The target was a DinB superfamily protein from Desulfovibrionaceae. Its site was a largely helical surface, rich in alanine and glycine and punctuated by aromatic side chains, with the amino-terminal segment along one edge.

Target sequence: MQASFISAQELVRAVLGVVGECFDGAQDRGAFLVPGQGGLLALLDGLSASQASTPVAGESIATHALHLAFSLDAFTDWIEGTRDKEYDWESSWTVSTVNEREWLAVRRRMADQAGRLREVIERRAPVDPEAAWSAAGVLAHTAYHLGAVQVKADVLSNGH

Starting minibinder: SESESESESERERRRRRRKEKREELLEIIKNSDDADIVAKAMFLFIKLAAIDADNFESFEEEFLKVIEVVYNKLQEPEEEQ

Computed backbone of the complex, before any changes:
Amino acid sequence: MQASFISAQELVRAVLGVVGECFDGAQDRGAFLVPGQGGLLALLDGLSASQASTPVAGESIATHALHLAFSLDAFTDWIEGTRDKEYDWESSWTVSTVNEREWLAVRRRMADQAGRLREVIERRAPVDPEAAWSAAGVLAHTAYHLGAVQVKADVLSNGH
Amino acid sequence: SESESESESERERRRRRRKEKREELLEIIKNSDDADIVAKAMFLFIKLAAIDADNFESFEEEFLKVIEVVYNKLQEPEEEQ
């Protein structure tokens, strides 16, 4: 069986590019998004708290955003080296509705977290293998919730 | 109601094609030594898995396939020096 290896530094660079695109969108020629297409932050900013609180095929967009924000905190701690802290992952899914104040707070928190996470990954992942593959986990969680939010927002705009 | 013109058979075909694409993407992730290709394939795999996932648990099963492959790619051979 052929093994194919990638250095942590190369993977970190590539992962950060995709994660950045997920949050902020493509500035020019993006890896996966059309140039000029907004990312998760812009998509959330375009929704009212009422839209974010409307369930679509299960969870509301607000639930996805709150769970993702919880996950970003957990990943940031883990990548920084804090790995003995316990997280209540199940409870992170339990909020389904937000008022306008709460919705604004979630969006602001996530914007701050996106910046913080990038800084932590750049600093830690090249020198700590646990941090490096955790960055891959960050990509997976971010892409999942971006995809879910995109689909649900599209349903809301098309007549629900 | 009748706002959708797409048949159930057509939806099933797209779901199957997305699954086949995910399998192809996983092979690309496994076999490529180019970090940019791997990261792009990871993103596409996860996005396709998210479309078809019934819930986070079923997505998590697909997500872990990618993470396991990526973890193994980060383990450099001991004689790289």
């Amino acid at each position: 069986m052929q093994a194919s290896f990638i250095s942590a530094q190369e993977l970190v660079r590539a992962v950060l590019g995709v994660v950045g695109e997920c949050f902020d969108g493509a500035q020019d020629r993006g890896a996966f998004l059309v140039p000029g297409q907004g990312g998760l932050l812009a998509l959330l900013d375009g929704l009212s708290a009422s839209q974010a609180s409307t369930p679509v095929a299960g969870e509301s967009i607000a639930t996805h955003a709150l769970h993702l924000a919880f996950s970003l905190d957990a990943f940031t701690d883990w990548i920084e080296g804090t790995r003995d802290k316990e997280y209540d992952w199940e409870s992170s899914w339990t909020v389904s509705t937000v008022n306008e104040r709460e919705w604004l707070a979630v969006r602001r928190r996530m914007a701050d977290q996106a910046g913080r996470l990038r800084e932590v990954i750049e600093r830690r992942a090249p020198v700590d293998p646990e941090a490096a593959w955790s960055a891959a986990g960050v990509l997976a969680h971010t892409a999942y919730h971006l995809g879910a939010v995109q689909v649900k927002a599209d349903v809301l705009s098309n007549g629900h | 109601s009748e706002s959708e013109s797409e048949s159930e058979s057509e939806r099933e075909r797209r779901r199957r094609r997305r699954k086949e694409k995910r399998e192809e993407l996983l092979e690309i992730i496994k076999n490529s030594d180019d970090a940019d290709i791997v990261a792009k394939a990871m993103f596409l795999f996860i996005k396709l898995a998210a479309i078809d996932a019934d819930n986070f648990e079923s997505f998590e099963e697909e997500f872990l396939k990618v993470i396991e492959v990526v973890y193994n790619k980060l383990q450099e051979p001991e004689e790289e020096q």

The 81-residue binder met this surface mainly through its second and third helices. All structures were modeled, so every effect on binding described here is a prediction rather than a measurement. Each mutant was compared with the baseline, the best design up to that point, and all substitutions were in the binder.

With D33V+F43K+F59R, predicted affinity fell, and the complex could not be modeled reliably. Loop residue D33 had only grazed the target, but F43 in helix 2 had nestled among target V18, C22, F32 and A143, and F59 in helix 3 had rested on target Y144. Putting charges into these two nonpolar contacts was the likely problem, though neither was tested alone.

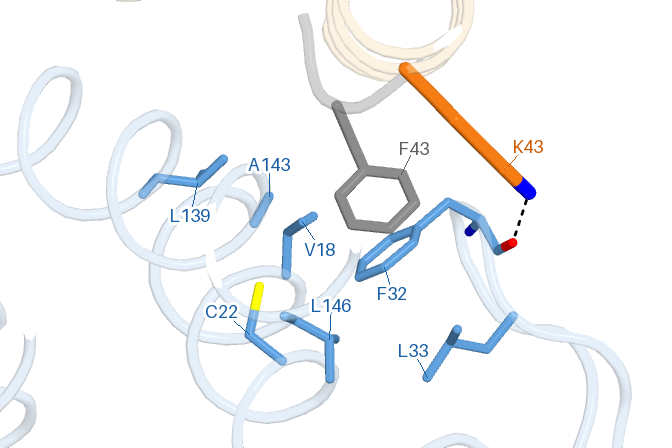
F43K near target V18, C22, F32 and A143, with the old side chain gray, the new one orange and target residues blue. These views use one predicted model apiece and draw its polar contacts as dashes; the text follows the consensus of the predictions, so the two can differ.

I46A+F63L+L64S raised predicted affinity sharply and became the baseline. In helix 2, A46 kept the contacts with target A140 and A143 and added Y144. In helix 3, L63 only brushed target A140, where phenylalanine had covered both it and G137; position 64 made no consistent contact either way. Binder A50, F56 and I67 gained contacts, while N31 lost a hydrogen bond. Smaller side chains may have let the helices settle closer, but the credit belonged to the set.

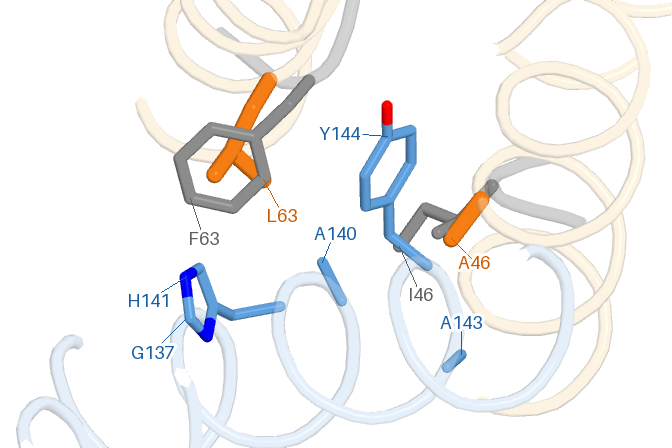
I46A and F63L beside target G137, A140, H141, A143 and Y144.

Predicted affinity dropped for M42L+A53V+V70A. L42 in helix 2 added target L139 to its A136 contact, V53 in the loop reached target A148, and A70 in helix 3 shifted from target A136 to W133. Binder L63 also gained contacts, but I67 lost its backbone hydrogen bond to target W133. The extra packing evidently did not compensate for whatever was disturbed.

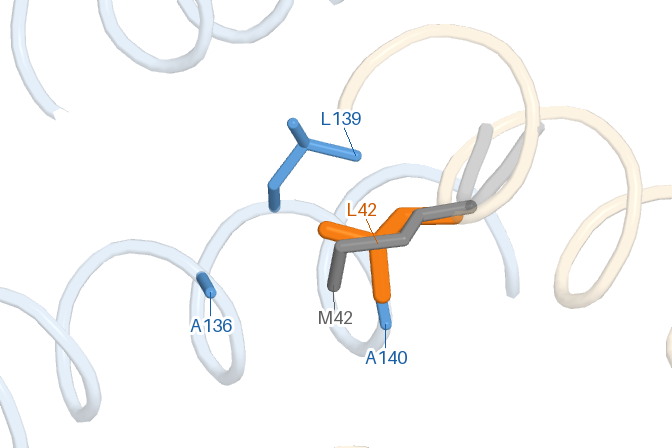
M42L beside target A136, L139 and A140.

I67L alone produced a rise in predicted affinity and was carried forward. This helix 3 residue kept its backbone hydrogen bond to target W133 and its packing against W133 and G137, and now also touched A136. Leucine branches farther from the backbone than isoleucine, which perhaps suited this shallow patch.

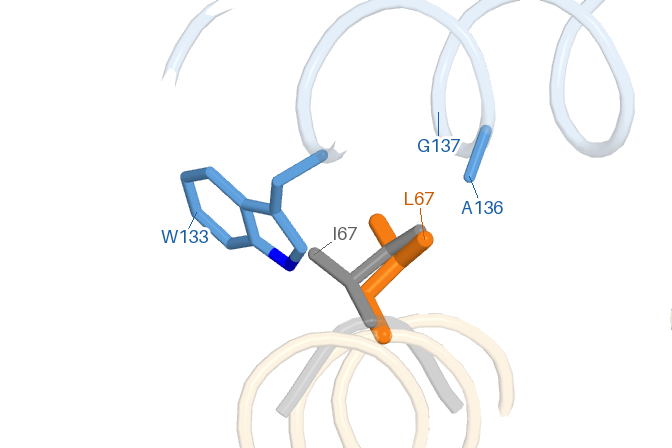
I67L against target W133, A136 and G137.

For A35N+K73E, predicted affinity fell steeply, and no dependable binding arrangement emerged. A35 in helix 2 had lain against target I6 and E10. K73 in helix 3 had hydrogen-bonded to the backbone of target S4, packed against I6 and paired with its backbone. A polar group at 35 and a reversed charge at 73 could each have disrupted this hold on the target's amino terminus.

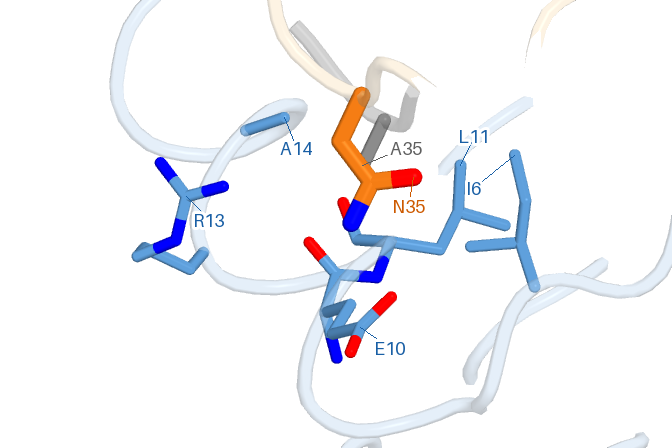
A35N, overlaid on the earlier design's pose, near target I6, E10, L11, R13 and A14.

D33S+K47Q+L74I left predicted affinity about the same, so the baseline stood. S33 settled against target S4. In helix 2, Q47 traded contact with target G147 and a hydrogen bond to Q150 for a bond to the A143 backbone. In helix 3, I74 kept target W133 and exchanged A8, L11 and A132 for P129. Binder F43 lost target L146. These gains and losses may have balanced.

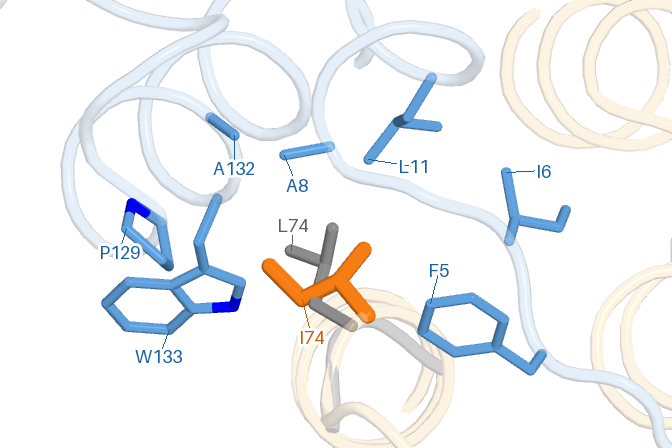
L74I among target A8, L11, P129, A132 and W133.

K40P+F43L brought a large fall in predicted affinity, with no credible model of the complex. K40 had leaned on target F32, and F43 had filled the pocket formed by target V18, C22, L33, A143 and L146. Proline lacks the amide hydrogen needed within a helix, and leucine would fill less of the pocket. The proline alone might have been enough to explain the result.

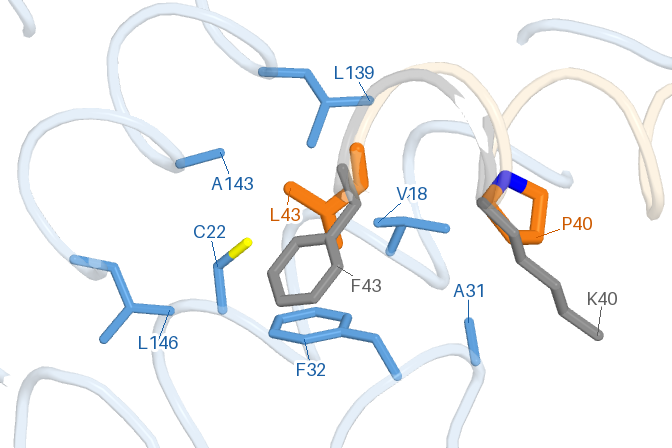
F43L and K40P near target V18, C22, A31, F32, A143 and L146.

Predicted affinity also fell with K73T. Threonine retained the backbone pairing and packing with target I6 and even added F5, but the hydrogen bond to the target S4 backbone disappeared. Lysine's long reach and terminal amine apparently mattered more than the added packing.

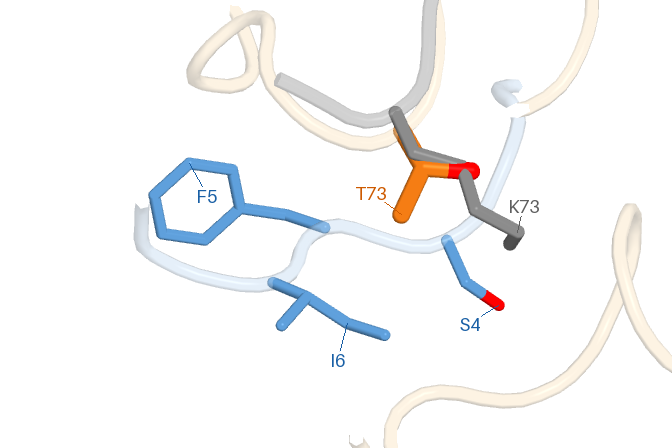
K73T alongside target S4, F5 and I6.

E76P lowered predicted affinity. In the loop after helix 3, glutamate had rested against target F5, whereas proline made no lasting contact. New hydrogen bonds from binder K30 and K73 to target S4 did not make up the difference. The lost packing or a stiffer loop could have been responsible.

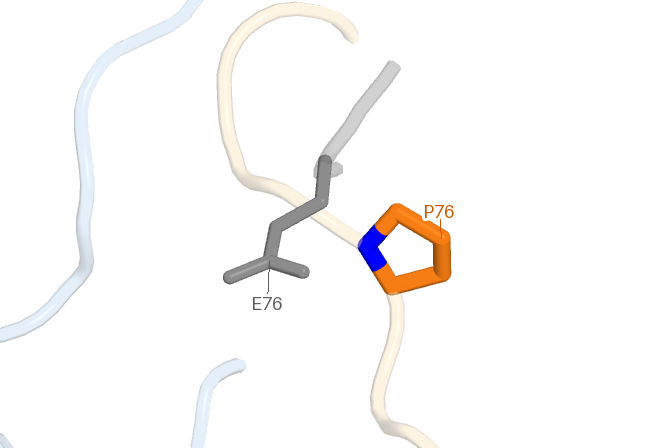
E76P, with the old binder overlaid on the new pose and no target residue near enough to be drawn.

A39H+A50M+L74H sent predicted affinity far down and left the binder's placement uncertain. In helix 2, A39 had faced target A14, and A50 had fitted against target Y144, G147 and A148. L74 had occupied a nonpolar niche between target A8, L11, A132 and W133. Replacing the alanines probably crowded close approaches, and histidine was likely too polar for the niche, though their contributions could not be separated.

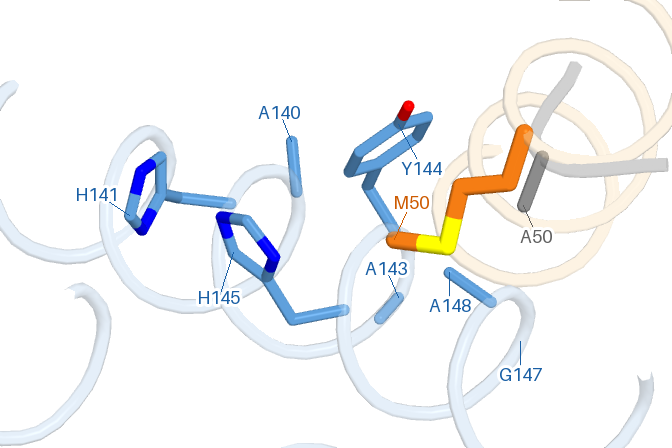
A50M, overlaid on the earlier design's pose, near target Y144, G147 and A148.

Predicted affinity was essentially unchanged by D36N, which was not kept. This helix 2 position lost its salt bridge to target R13 and merely skimmed A14, while binder F43 lost target L146. The ion pair seemed to contribute little, as is common when water competes for both charges.

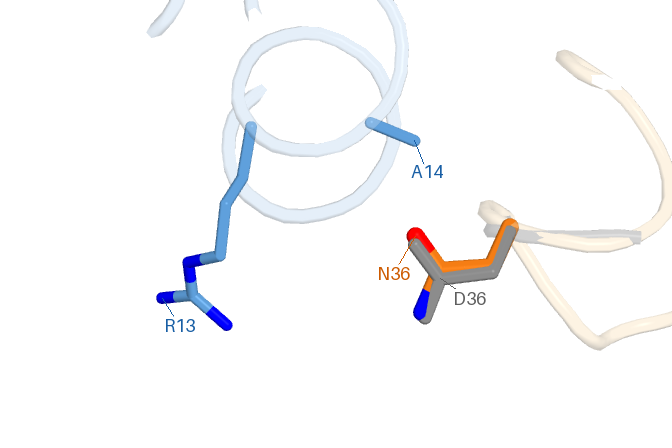
D36N near target R13 and A14.

With A49L+A53E, predicted affinity rose, and the pair joined the baseline. L49 in helix 2 packed against target Y144, which alanine had scarcely reached. In the following loop, E53 replaced alanine's packing on that tyrosine with a backbone hydrogen bond. Binder F59 gained target W93 and L63 gained H141, although F43 lost L146. Fuller engagement of Y144 plausibly explained the gain, but neither substitution was isolated.

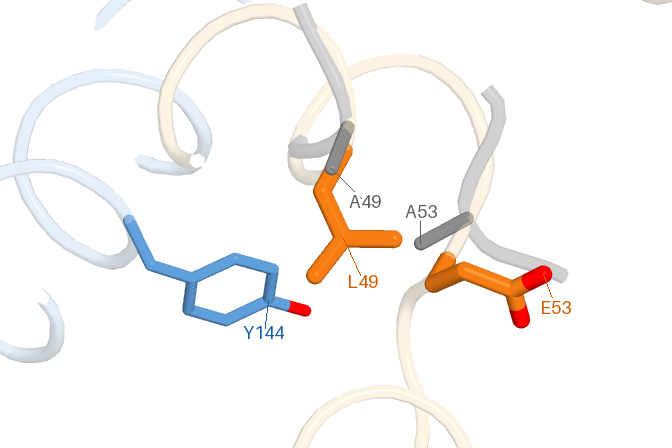
A53E and A49L around target Y144.

A35V made no appreciable difference to predicted affinity and was set aside. Valine kept target I6 and E10 and added L11 and A14, while binder F56 lost target W93 and L63 lost H141. There was evidently room for a slightly larger nonpolar residue, with the local gain perhaps offset at the far end of the interface.

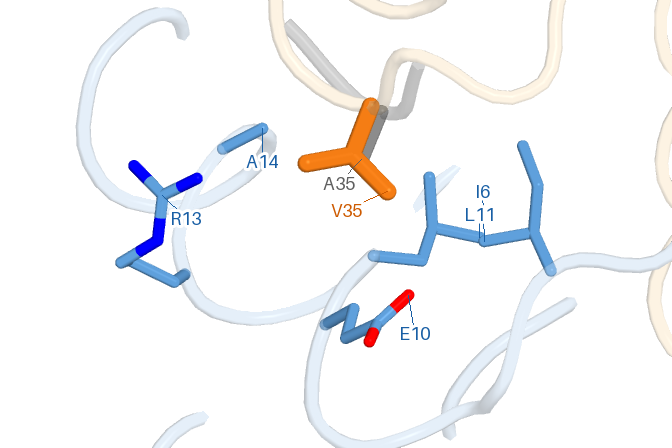
A35V among target I6, E10, L11, R13 and A14.

Predicted affinity held roughly steady for D54G+L67I+E76L, and the baseline stayed. Glycine removed the loop aspartate's hydrogen bonds to target H64 and the E59 backbone, along with its salt bridge to K152, but binder E53 took up a bridge to that lysine. I67 kept target A136, G137 and the W133 hydrogen bond and added packing on W133, while L76 still touched target F5. Binder K30 lost target A3 and S4, and F56 swapped W93 for Y144. Compensation may have hidden individual effects, and leucine's earlier advantage at 67 might have depended on its surroundings.

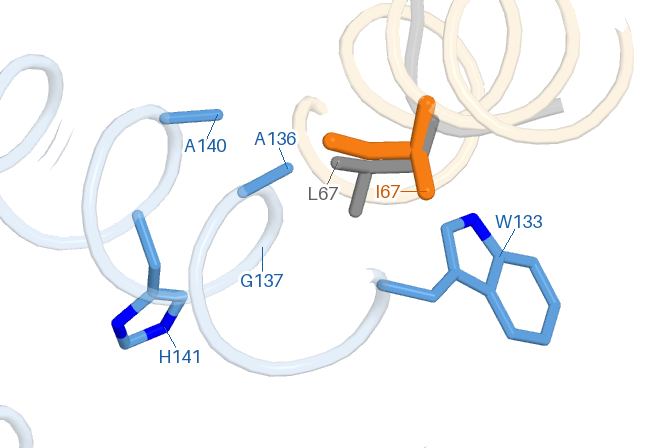
L67I beside target W133, A136 and G137.

K73F caused predicted affinity to fall. Phenylalanine packed against target S4 but lost the hydrogen bond there and both interactions with I6. Binder K30 also let go of target A3 and S4, and L63 of H141, although V70 gained A136. As with threonine, nonpolar contact appeared a poor replacement for lysine's bond to the target backbone.

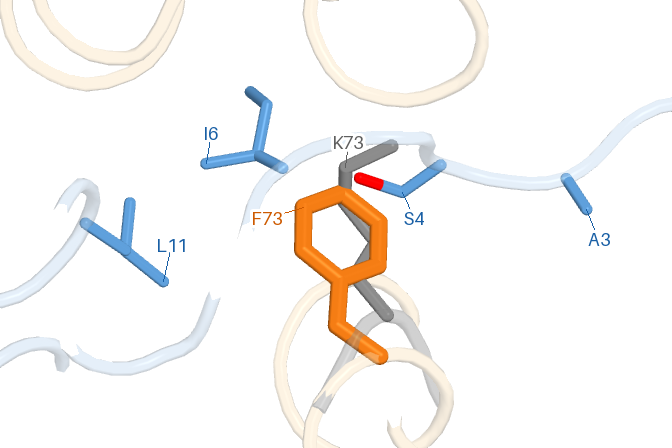
K73F near target A3, S4, I6 and L11.

The best design overall combined I46A+F63L+L64S, I67L and A49L+A53E. Its predicted affinity was far above that of the starting binder, and its interface was modeled with confidence.

Final sequence: SESESESESERERRRRRRKEKREELLEIIKNSDDADIVAKAMFLFAKLLAIDEDNFESFEEELSKVLEVVYNKLQEPEEEQ

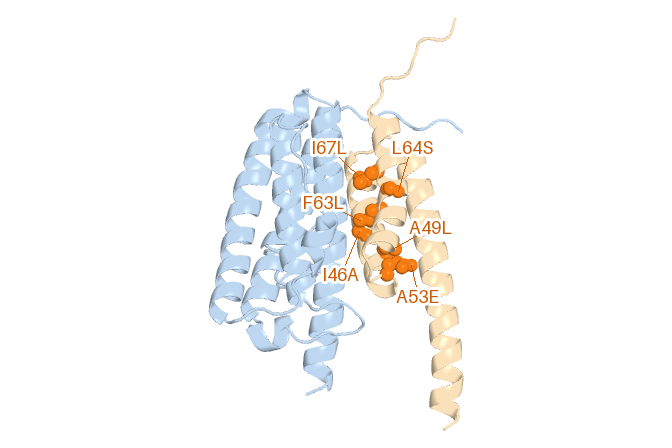
The final complex, with the target pale blue, the binder pale orange and side chains that differ from the start as orange spheres.

The predictions favored a close, mostly nonpolar fit along the target helix running from W133 to A148: alanine at binder positions 46 and 50, leucine at 63 and 67, and L49 with E53 around target Y144. They also supported keeping F43 in the pocket by target V18 and C22, F59 against Y144, a small residue at 39 and an aliphatic one at 74, although these inferences came from combined substitutions. At the target's amino terminus, the clearest preference was for lysine at binder position 73, with alanine or valine at 35 and glutamate or leucine at 76 for target F5. The polar contacts of binder D36 and D54 looked dispensable. The models argued against charged or polar groups in the nonpolar contacts, bulk where the helices approached closely, and proline within helix 2 or at position 76.